# Shaping a nanobody against tRNA 2-thiouridine synthesizing protein A

A phenylalanine projecting from a helix marks this site on tRNA 2-thiouridine synthesizing protein A from Thiohalomonas denitrificans. The starting binder, a 126-residue nanobody, surrounds that ring while its CDR3 loop pairs with a nearby target strand. Every structure and binding verdict here comes from computation, and none is measured.

Target sequence: MVNWIQRMLSRKQEATVLAVPHTVTLPQTGEVTISRTLDCIGAACPRPQLLTMRVLDELEEGEVIELLSDNPATVETLPALMFSQGGTHMATLKRGDHWRIYMRKGVYEVPKKRF

Starting nanobody: QVQLVESGGGLVQAGGSLRLSCAASGRTSSIFVMGWFRQAQGKEREFVATIFLSSGITYYTNSVKGRFTISRDDATNTVYLQMNSLKPEDTAIYYCAALVKLTDDRDEVIISQPYWGQGTQVTVSS

Here is the predicted structure of the unmutated complex.
């Protein structure tokens, strides 16, 4: 995993980290490909929220991002923000001293009607 | 575990008003967001309005700002959508939606579970 090295290199600049696409396994969803990793370790509100909204505007439908945060307010607010911003919160996973928050471009899935 | 029941839809002339209601029942204590989406014939379901239950903060899609107001009754787990100055373009099935926070015993996994109502038809005639 090269995410730690890229995280170190990007901390001085844009909070968006363009990682080599990688795969994670999420509860309920299974295996997903991550298009962007946003390193928000140490960031206070509303910085992670604003960055997330900007990145979602850049994504195609169905693309998934991973956001790293050590801020409980970010963990609490991002799932609700997705509801209003045309995104879907897929899962938040605690990893030691931080959380990894997974979000997809596209509204929460609704029951499909088949005709 | 959460059921959402919409009411208040119907036929109304352009310029008219309707008030939609959404009552939540079941295991409602973990609901943290409620809102309204709509789906017009042949289109994808789109966001209309949400209210964050802890803070009361609201968000609206641009096309309804100033015309629609989302509100809630804290005592009854009911949200309302007051729709004023209705236009034919507002014609759609309106769905109530809620997000429930699910966690494991150690708070190491957090999932936002969506729930949807069956929808109520709003038809705005010219």
């Amino acid at each position: 995993m090269v995410n730690w090295i890229q995280r170190m290199l990007s901390r001085k600049q844009e909070a968006t980290v363009l990682a080599v696409p990688h795969t994670v396994t999420l509860p309920q969803t299974g295996e997903v490909t991550i298009s962007r990793t946003l390193d928000c370790i140490g960031a206070a509100c509303p910085r992670p929220q604003l960055l997330t909204m900007r990145v979602l505007d850049e994504l195609e439908e169905g693309e998934v991002i991973e956001l790293l945060s050590d801020n409980p307010a970010t963990v609490e607010t991002l799932p609700a923000l997705m509801f209003s911003q045309g995104g879907t919160h897929m899962a938040t996973l605690k990893r030691g001293d931080h959380w990894r928050i997974y979000m997809r471009k596209g509204v929460y899935e609704v029951p499909k009607k088949r005709f | 575990q959460v059921q959402l029941v919409e009411s208040g839809g119907g036929l109304v002339q352009a310029g008219g008003s309707l008030r939609l209601s959404c009552a939540a029942s079941g295991r409602t204590s973990s609901i943290f967001v409620m809102g309204w989406f709509r789906q017009a014939q042949g289109k994808e379901r789109e966001f209309v309005a949400t209210i964050f239950l802890s803070s009361g903060i609201t968000y609206y899609t641009n096309s309804v700002k100033g015309r629609f107001t989302i509100s809630r009754d804290d005592a009854t787990n009911t949200v309302y959508l007051q729709m004023n100055s209705l236009k034919p373009e507002d014609t759609a099935i309106y769905y109530c939606a809620a997000l429930v926070k699910l966690t494991d015993d150690r708070d190491e996994v957090i999932i936002s579970q969506p729930y949807w109502g069956q929808g109520t038809q709003v038809t705005v005639s010219s």

Numbering runs sequentially along each chain, with no antibody scheme. Mutations are always in the binder and are made on the parent, the best design so far.

## 1. I111T

Binder I111, in CDR3, rests against target loop residue P27. Is the I111T design worth pursuing for binding?

Prediction: Yes, it is expected to bind better, and it becomes the parent. Threonine contacts target A91 instead of P27. A small, branched, partly polar side chain probably suits this spot beside the target strand.

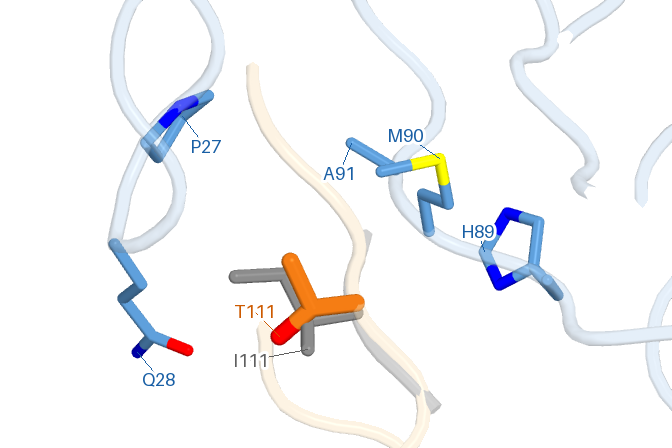
I111T with target P27, H89 and A91, showing the old side chain in gray, the new in orange and target residues in blue. Here and below, any dashes link polar atoms that lie close in one sampled model; only those that persist from model to model count as bonds in the text.

## 2. P114I

Binder P114, late in CDR3, lies against target Y108. Would the P114I design bind more weakly than the parent, or more strongly?

Prediction: Far more weakly, most likely. Isoleucine meets target F83 instead, and binder L99 also loses target Y108. Proline's rigid ring may hold the loop in a shape that fits that tyrosine.

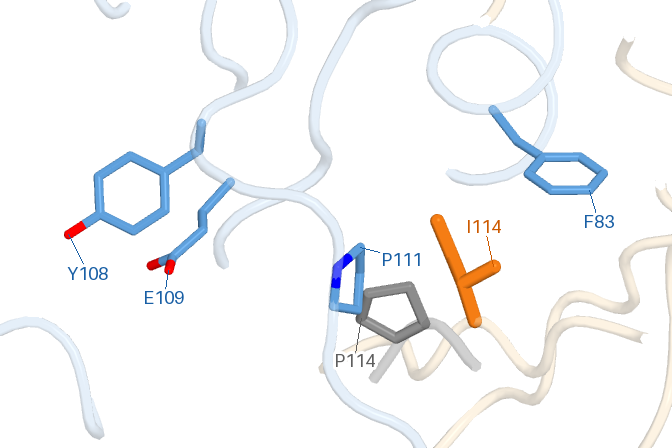
P114I with target F83, Y108 and E109.

## 3. V109E

Binder V109, in CDR3, nestles against target P27 and L93. Which tag fits V109E: better, worse or tie?

Prediction: Worse. Glutamate reaches the same residues, so the likely cost is placing a charge against a nonpolar patch.

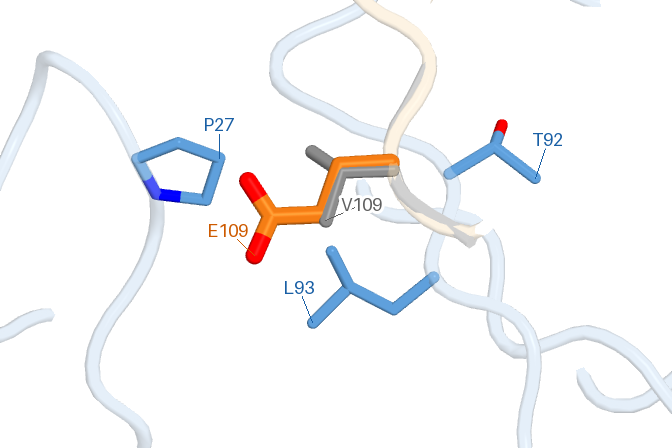
V109E with target P27, T92 and L93.

## 4. P114M

Flexible methionine replaces the binder proline that touches target Y108. Would P114M count as an affinity-maturing mutation?

Prediction: No, it sharply erodes modelled affinity. Methionine keeps target Y108 and adds F83, but binder S112 and W116 lose packing. As with isoleucine, a hydrophobic side chain seems unable to replace proline's hold on the backbone.

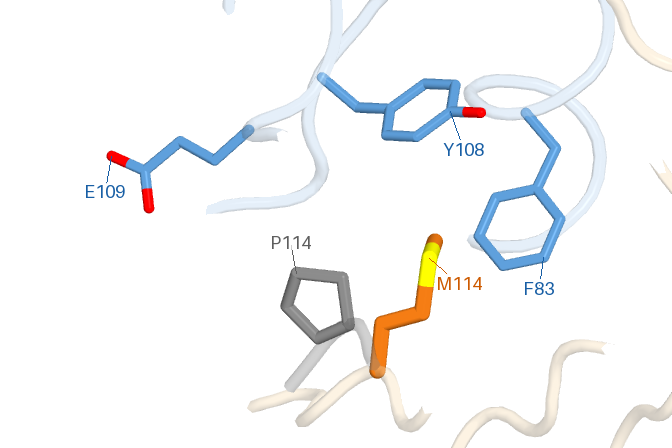
P114M with target F83, Y108 and E109.

## 5. F52D

Binder F52, in CDR2, leans on A80 of the target helix. Does the F52D design merit pursuing?

Prediction: Yes, computed binding improves, and F52D is carried forward. Aspartate only grazes target A80, so the contacts do not explain the gain. This position may simply prefer a small polar group to a bulky ring.

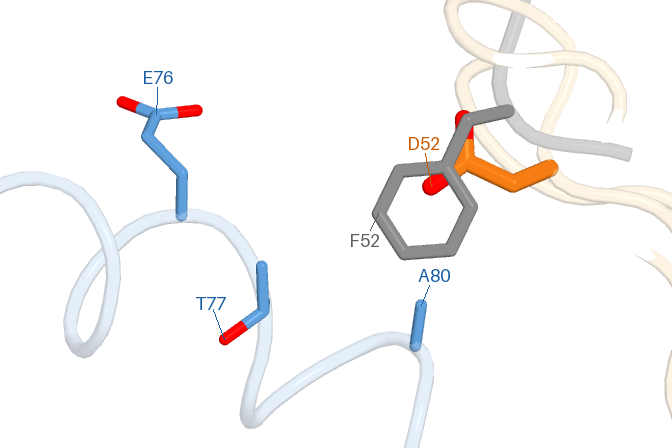
F52D with target E76, T77 and A80.

## 6. A98R

Binder A98, near the start of CDR3, just brushes target F83. Would A98R make binding weaker or stronger?

Prediction: Much weaker, most likely. Arginine finds no lasting partner, and binder W116 loses its contact with target Y108 and its hydrogen bond to the target E109 backbone. In this parent, the larger side chain may disturb the base of the loop.

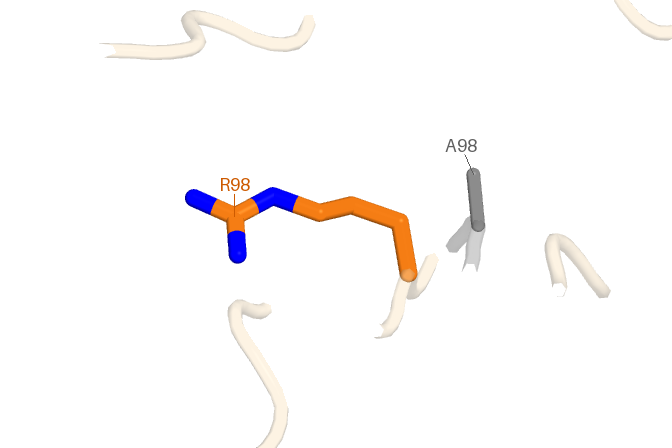
A98R, with no target residue near enough to draw.

## 7. S112R

Binder S112, in CDR3, hydrogen-bonds to target H89 and sits against target Y108. Is S112R better, worse or a tie?

Prediction: Far worse. The hydrogen bond disappears, the nanobody moves on the target, and arginine merely skims target Q28. It is probably too long to reproduce serine's close-range bond.

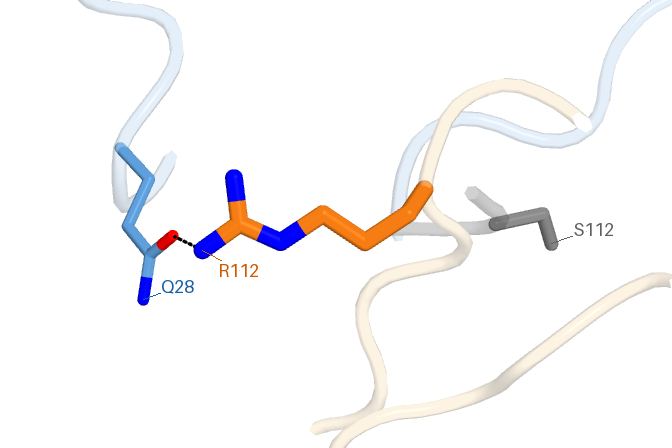
S112R with target Q28, the parent laid onto the new pose.

## 8. L99Y

Binder L99, in CDR3, touches both F83 and Y108 of the target. Would L99Y mature affinity?

Prediction: No, predicted affinity falls steeply. Tyrosine keeps target F83 but loses Y108, which also parts from binder P114 and W116. The larger ring may crowd a cluster that leucine fits.

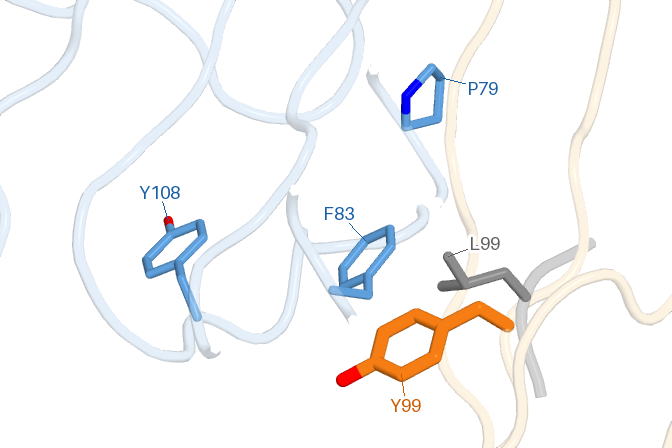
L99Y with target P79, F83 and Y108.

## 9. G35Q, Y59S and L99N

Binder G35 in CDR1 grazes target F83, binder Y59 in CDR2 meets target S84, and binder L99 spans target F83 and Y108. Is a design with G35Q, Y59S and L99N worth pursuing?

Prediction: No, it is expected to bind far worse. Binder Q35 and S59 hydrogen-bond to the target backbone at F83 and S84, respectively, while binder N99 keeps only F83. The nanobody shifts, and its F37, F47 and A97 lose contacts with the helix. The new bonds apparently cannot repay the lost packing, though no single mutation can be blamed.

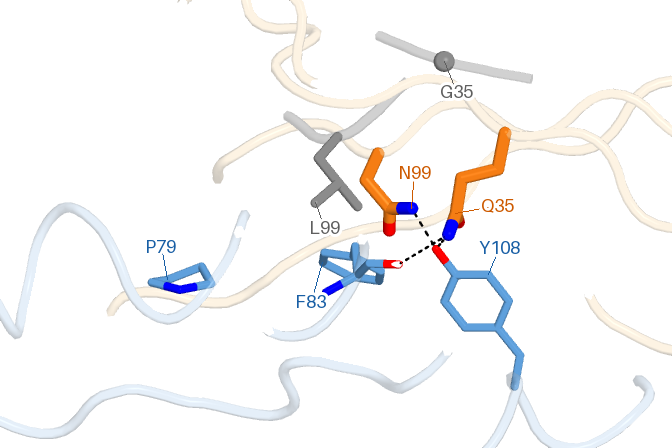
L99N and G35Q with target P79, F83 and Y108.

## 10. V33Y, A98W and E108Y

Binder V33 in CDR1 contacts target A80 and F83, and binder A98 brushes that same ring. Binder E108 in CDR3 pairs backbone to backbone with target K94. Would V33Y, A98W and E108Y together weaken or strengthen binding?

Prediction: Weaken it greatly, most likely. The backbone bond survives, but binder Y33 loses target F83, binder W98 hardly reaches it, and the nanobody repositions. The added aromatic bulk may be too much, although the individual effects are unresolved.

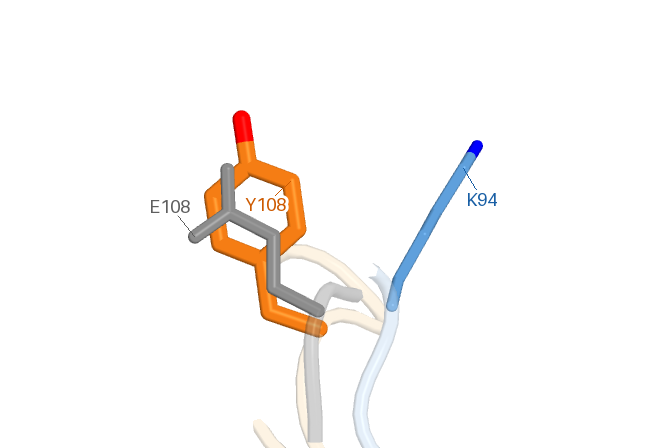
Binder mutation E108Y with target K94.

## 11. D107G

Binder D107, in CDR3, makes only glancing contact with target K94. How should D107G be tagged: better, worse or tie?

Prediction: Roughly a tie, so the parent stays. Glycine is just as peripheral, suggesting that the aspartate contributes little despite the nearby lysine.

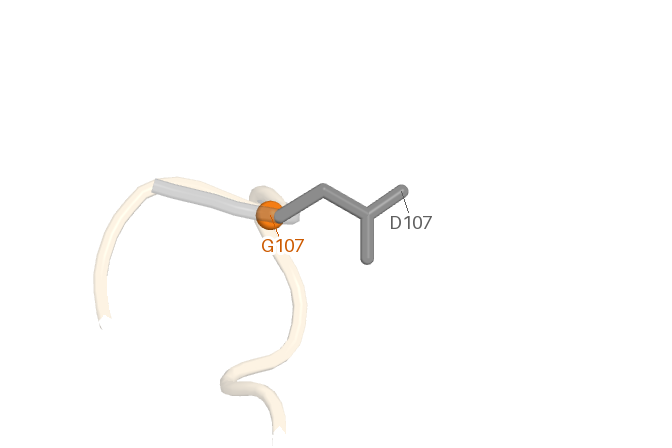
D107G, with no target residue near enough to draw.

## 12. L53W, A98R and K101R

Binder L53 in CDR2 has no stable target contact, while A98 and K101 in CDR3 lightly touch target F83 and E76, respectively. Would L53W, A98R and K101R together count as affinity maturation?

Prediction: Yes, modelled affinity rises, and all three pass into the new parent. Binder R101 lies against target E76 and forms a salt bridge with it, and binder T50 gains a hydrogen bond to target S84. Binder W53 and R98 make little or no contact. The salt bridge is a plausible cause, but K101R is not tested alone. Since A98R by itself fares badly, its effect may depend on the accompanying mutations.

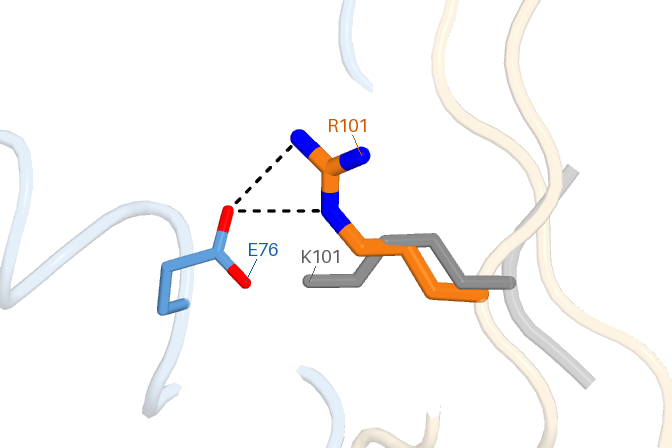
K101R with target E76.

## 13. Y59D, L99F and V109F

Binder Y59 now touches target L81, binder L99 touches target P79, F83 and Y108, and binder V109 touches target P27 and L93. Is combining Y59D, L99F and V109F worth pursuing?

Prediction: No, computed binding is far worse. The nanobody cannot be placed reliably on the target, so there are no contacts to explain the result.

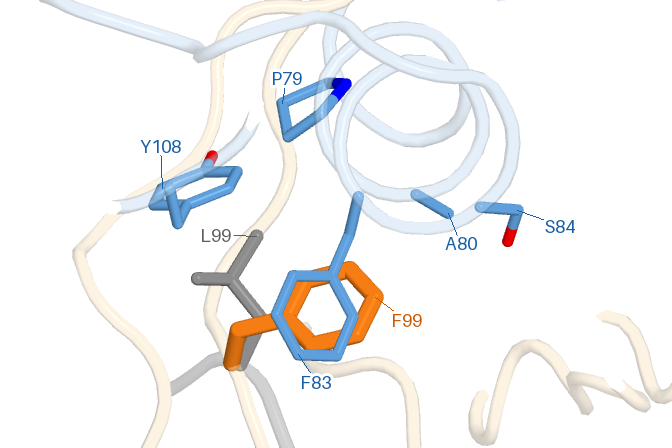
L99F laid onto the parent's pose, with target P79, F83 and Y108.

## 14. D52V

Binder D52 now sits against target T77 and A80. Would the D52V design bind more weakly or more strongly?

Prediction: Far more weakly, most likely. Valine scarcely reaches target A80, and binder R101 loses its packing against target E76. Both phenylalanine and valine trail aspartate, which suggests a preference for polarity here.

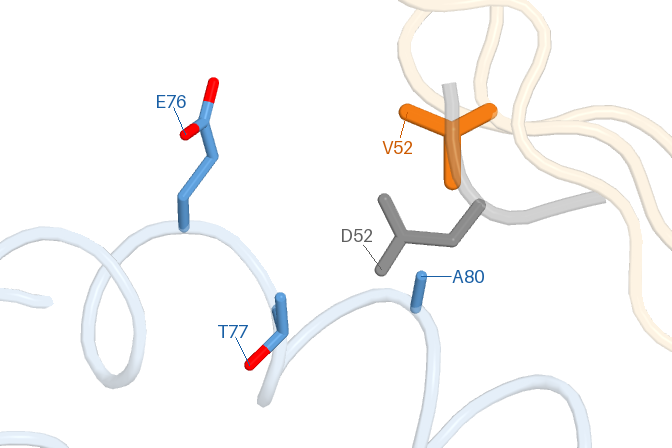
D52V with target E76, T77 and A80.

## 15. F32L, R101H and I110L

Binder F32 in CDR1 covers target E76 and P79, and binder R101 forms the salt bridge. Binder I110 in CDR3 meets target T92 through packing and a backbone hydrogen bond. Which tag fits F32L, R101H and I110L together: better, worse or tie?

Prediction: Far worse. Binder L110 preserves the strand contacts, but L32 only skims target P79, and binder H101 has no lasting partner. The losses point toward the helix side, without separating the mutations.

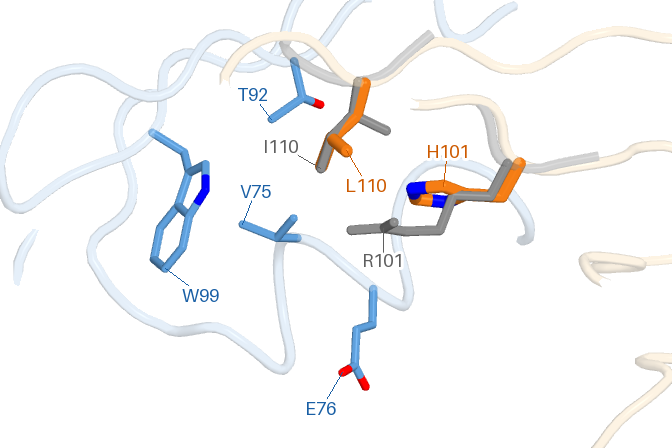
I110L and R101H with target E76, T92 and W99.

## 16. S112G

Binder S112 now hydrogen-bonds to both the backbone and side chain of target H89. Would S112G be an affinity-maturing mutation?

Prediction: No, expected affinity drops sharply. Glycine makes no stable contact, and the nanobody settles differently. With both a larger and a smaller replacement faring badly, serine's hydroxyl looks like the important feature.

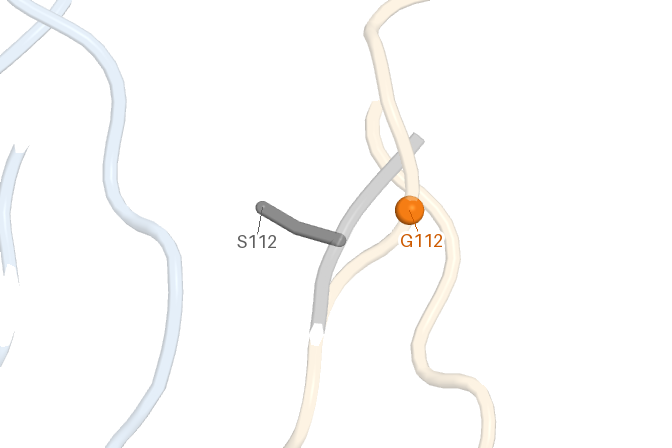
S112G, with the parent laid onto the new pose and no target residue near enough to draw.

## 17. F32L

Here only binder F32, the ring against target E76 and P79, changes. Would F32L alone bind more weakly or more strongly than the parent?

Prediction: Much more weakly, most likely. Leucine hardly reaches target P79, and binder D52, Y59 and R101 lose packing along the helix. The ring probably helps seat this whole face. F32L could therefore account for the drop in design 15, though that does not clear its companions.

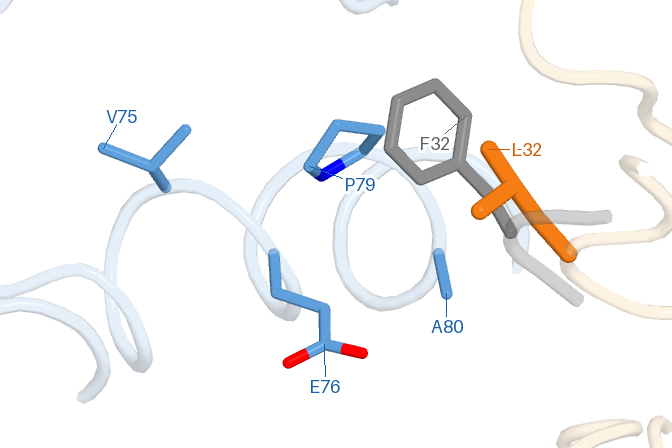
F32L with target E76, P79 and A80.

## 18. V33F, A97M and T111M

Binder V33 touches target A80 and F83, while A97 and T111 in CDR3 touch target F83 and A91, respectively. Is a design with V33F, A97M and T111M worth pursuing?

Prediction: No, it is modelled to bind worse. The larger side chains add contacts with target P79, Y108 and P27, respectively. However, the nanobody moves, binder F32 leaves target E76, and binder T50 loses its bond to target S84. Their combined bulk may displace better interactions.

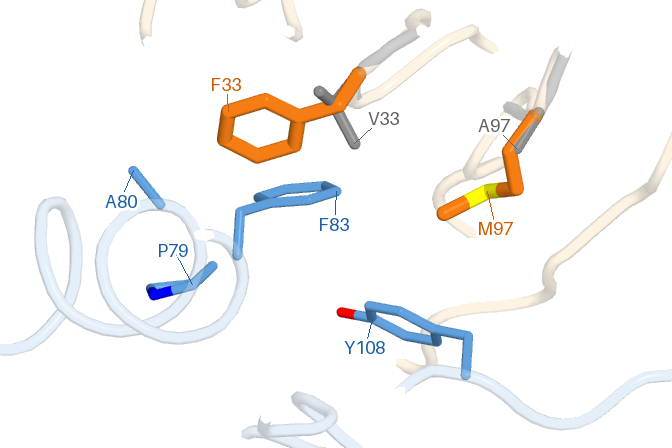
V33F and A97M with target P79, F83 and Y108, the parent laid onto the new pose.

## Which design comes out best?

Design 12 does, carrying F52D, L53W, A98R, K101R and I111T. It is predicted to bind far better than the starting nanobody, and its interface is modelled with confidence.

Final sequence: QVQLVESGGGLVQAGGSLRLSCAASGRTSSIFVMGWFRQAQGKEREFVATIDWSSGITYYTNSVKGRFTISRDDATNTVYLQMNSLKPEDTAIYYCARLVRLTDDRDEVITSQPYWGQGTQVTVSS

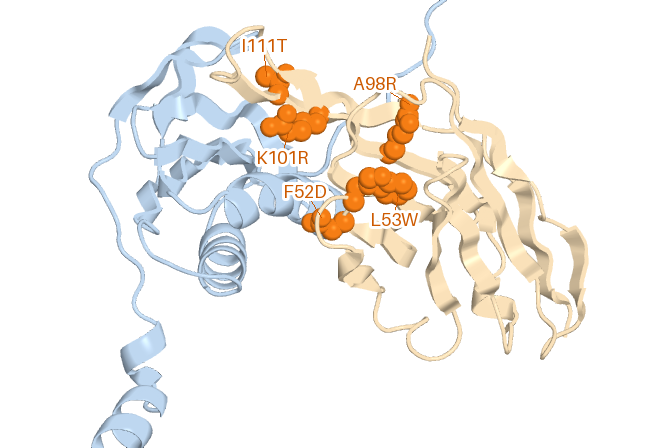
The final complex, with the target in pale blue, the binder in pale orange and side chains that differ from the start as orange spheres.

## What does this target want from a binder?

Around target F83, the predictions favor a snug nonpolar surface made by binder V33, F37, A97, L99 and W116, with L99 and the rigid P114 meeting target Y108. Along the helix, they favor an aromatic ring at binder position 32 and aspartate at 52. The best design also pairs binder R101 with target E76, although that bridge's own contribution is untested.

Along the target strand, the favored arrangement has backbone pairing through binder E108 and I110, nonpolar valine at 109, threonine at 111, and serine at 112 to hydrogen-bond with target H89.

The predictions disfavor a negative charge against target P27 and L93, hydrophobic residues at binder position 52, and the tested replacements of binder F32, L99, S112 and P114. Designs that put bulkier or more polar residues directly against target F83 also fare poorly, even when they make new contacts.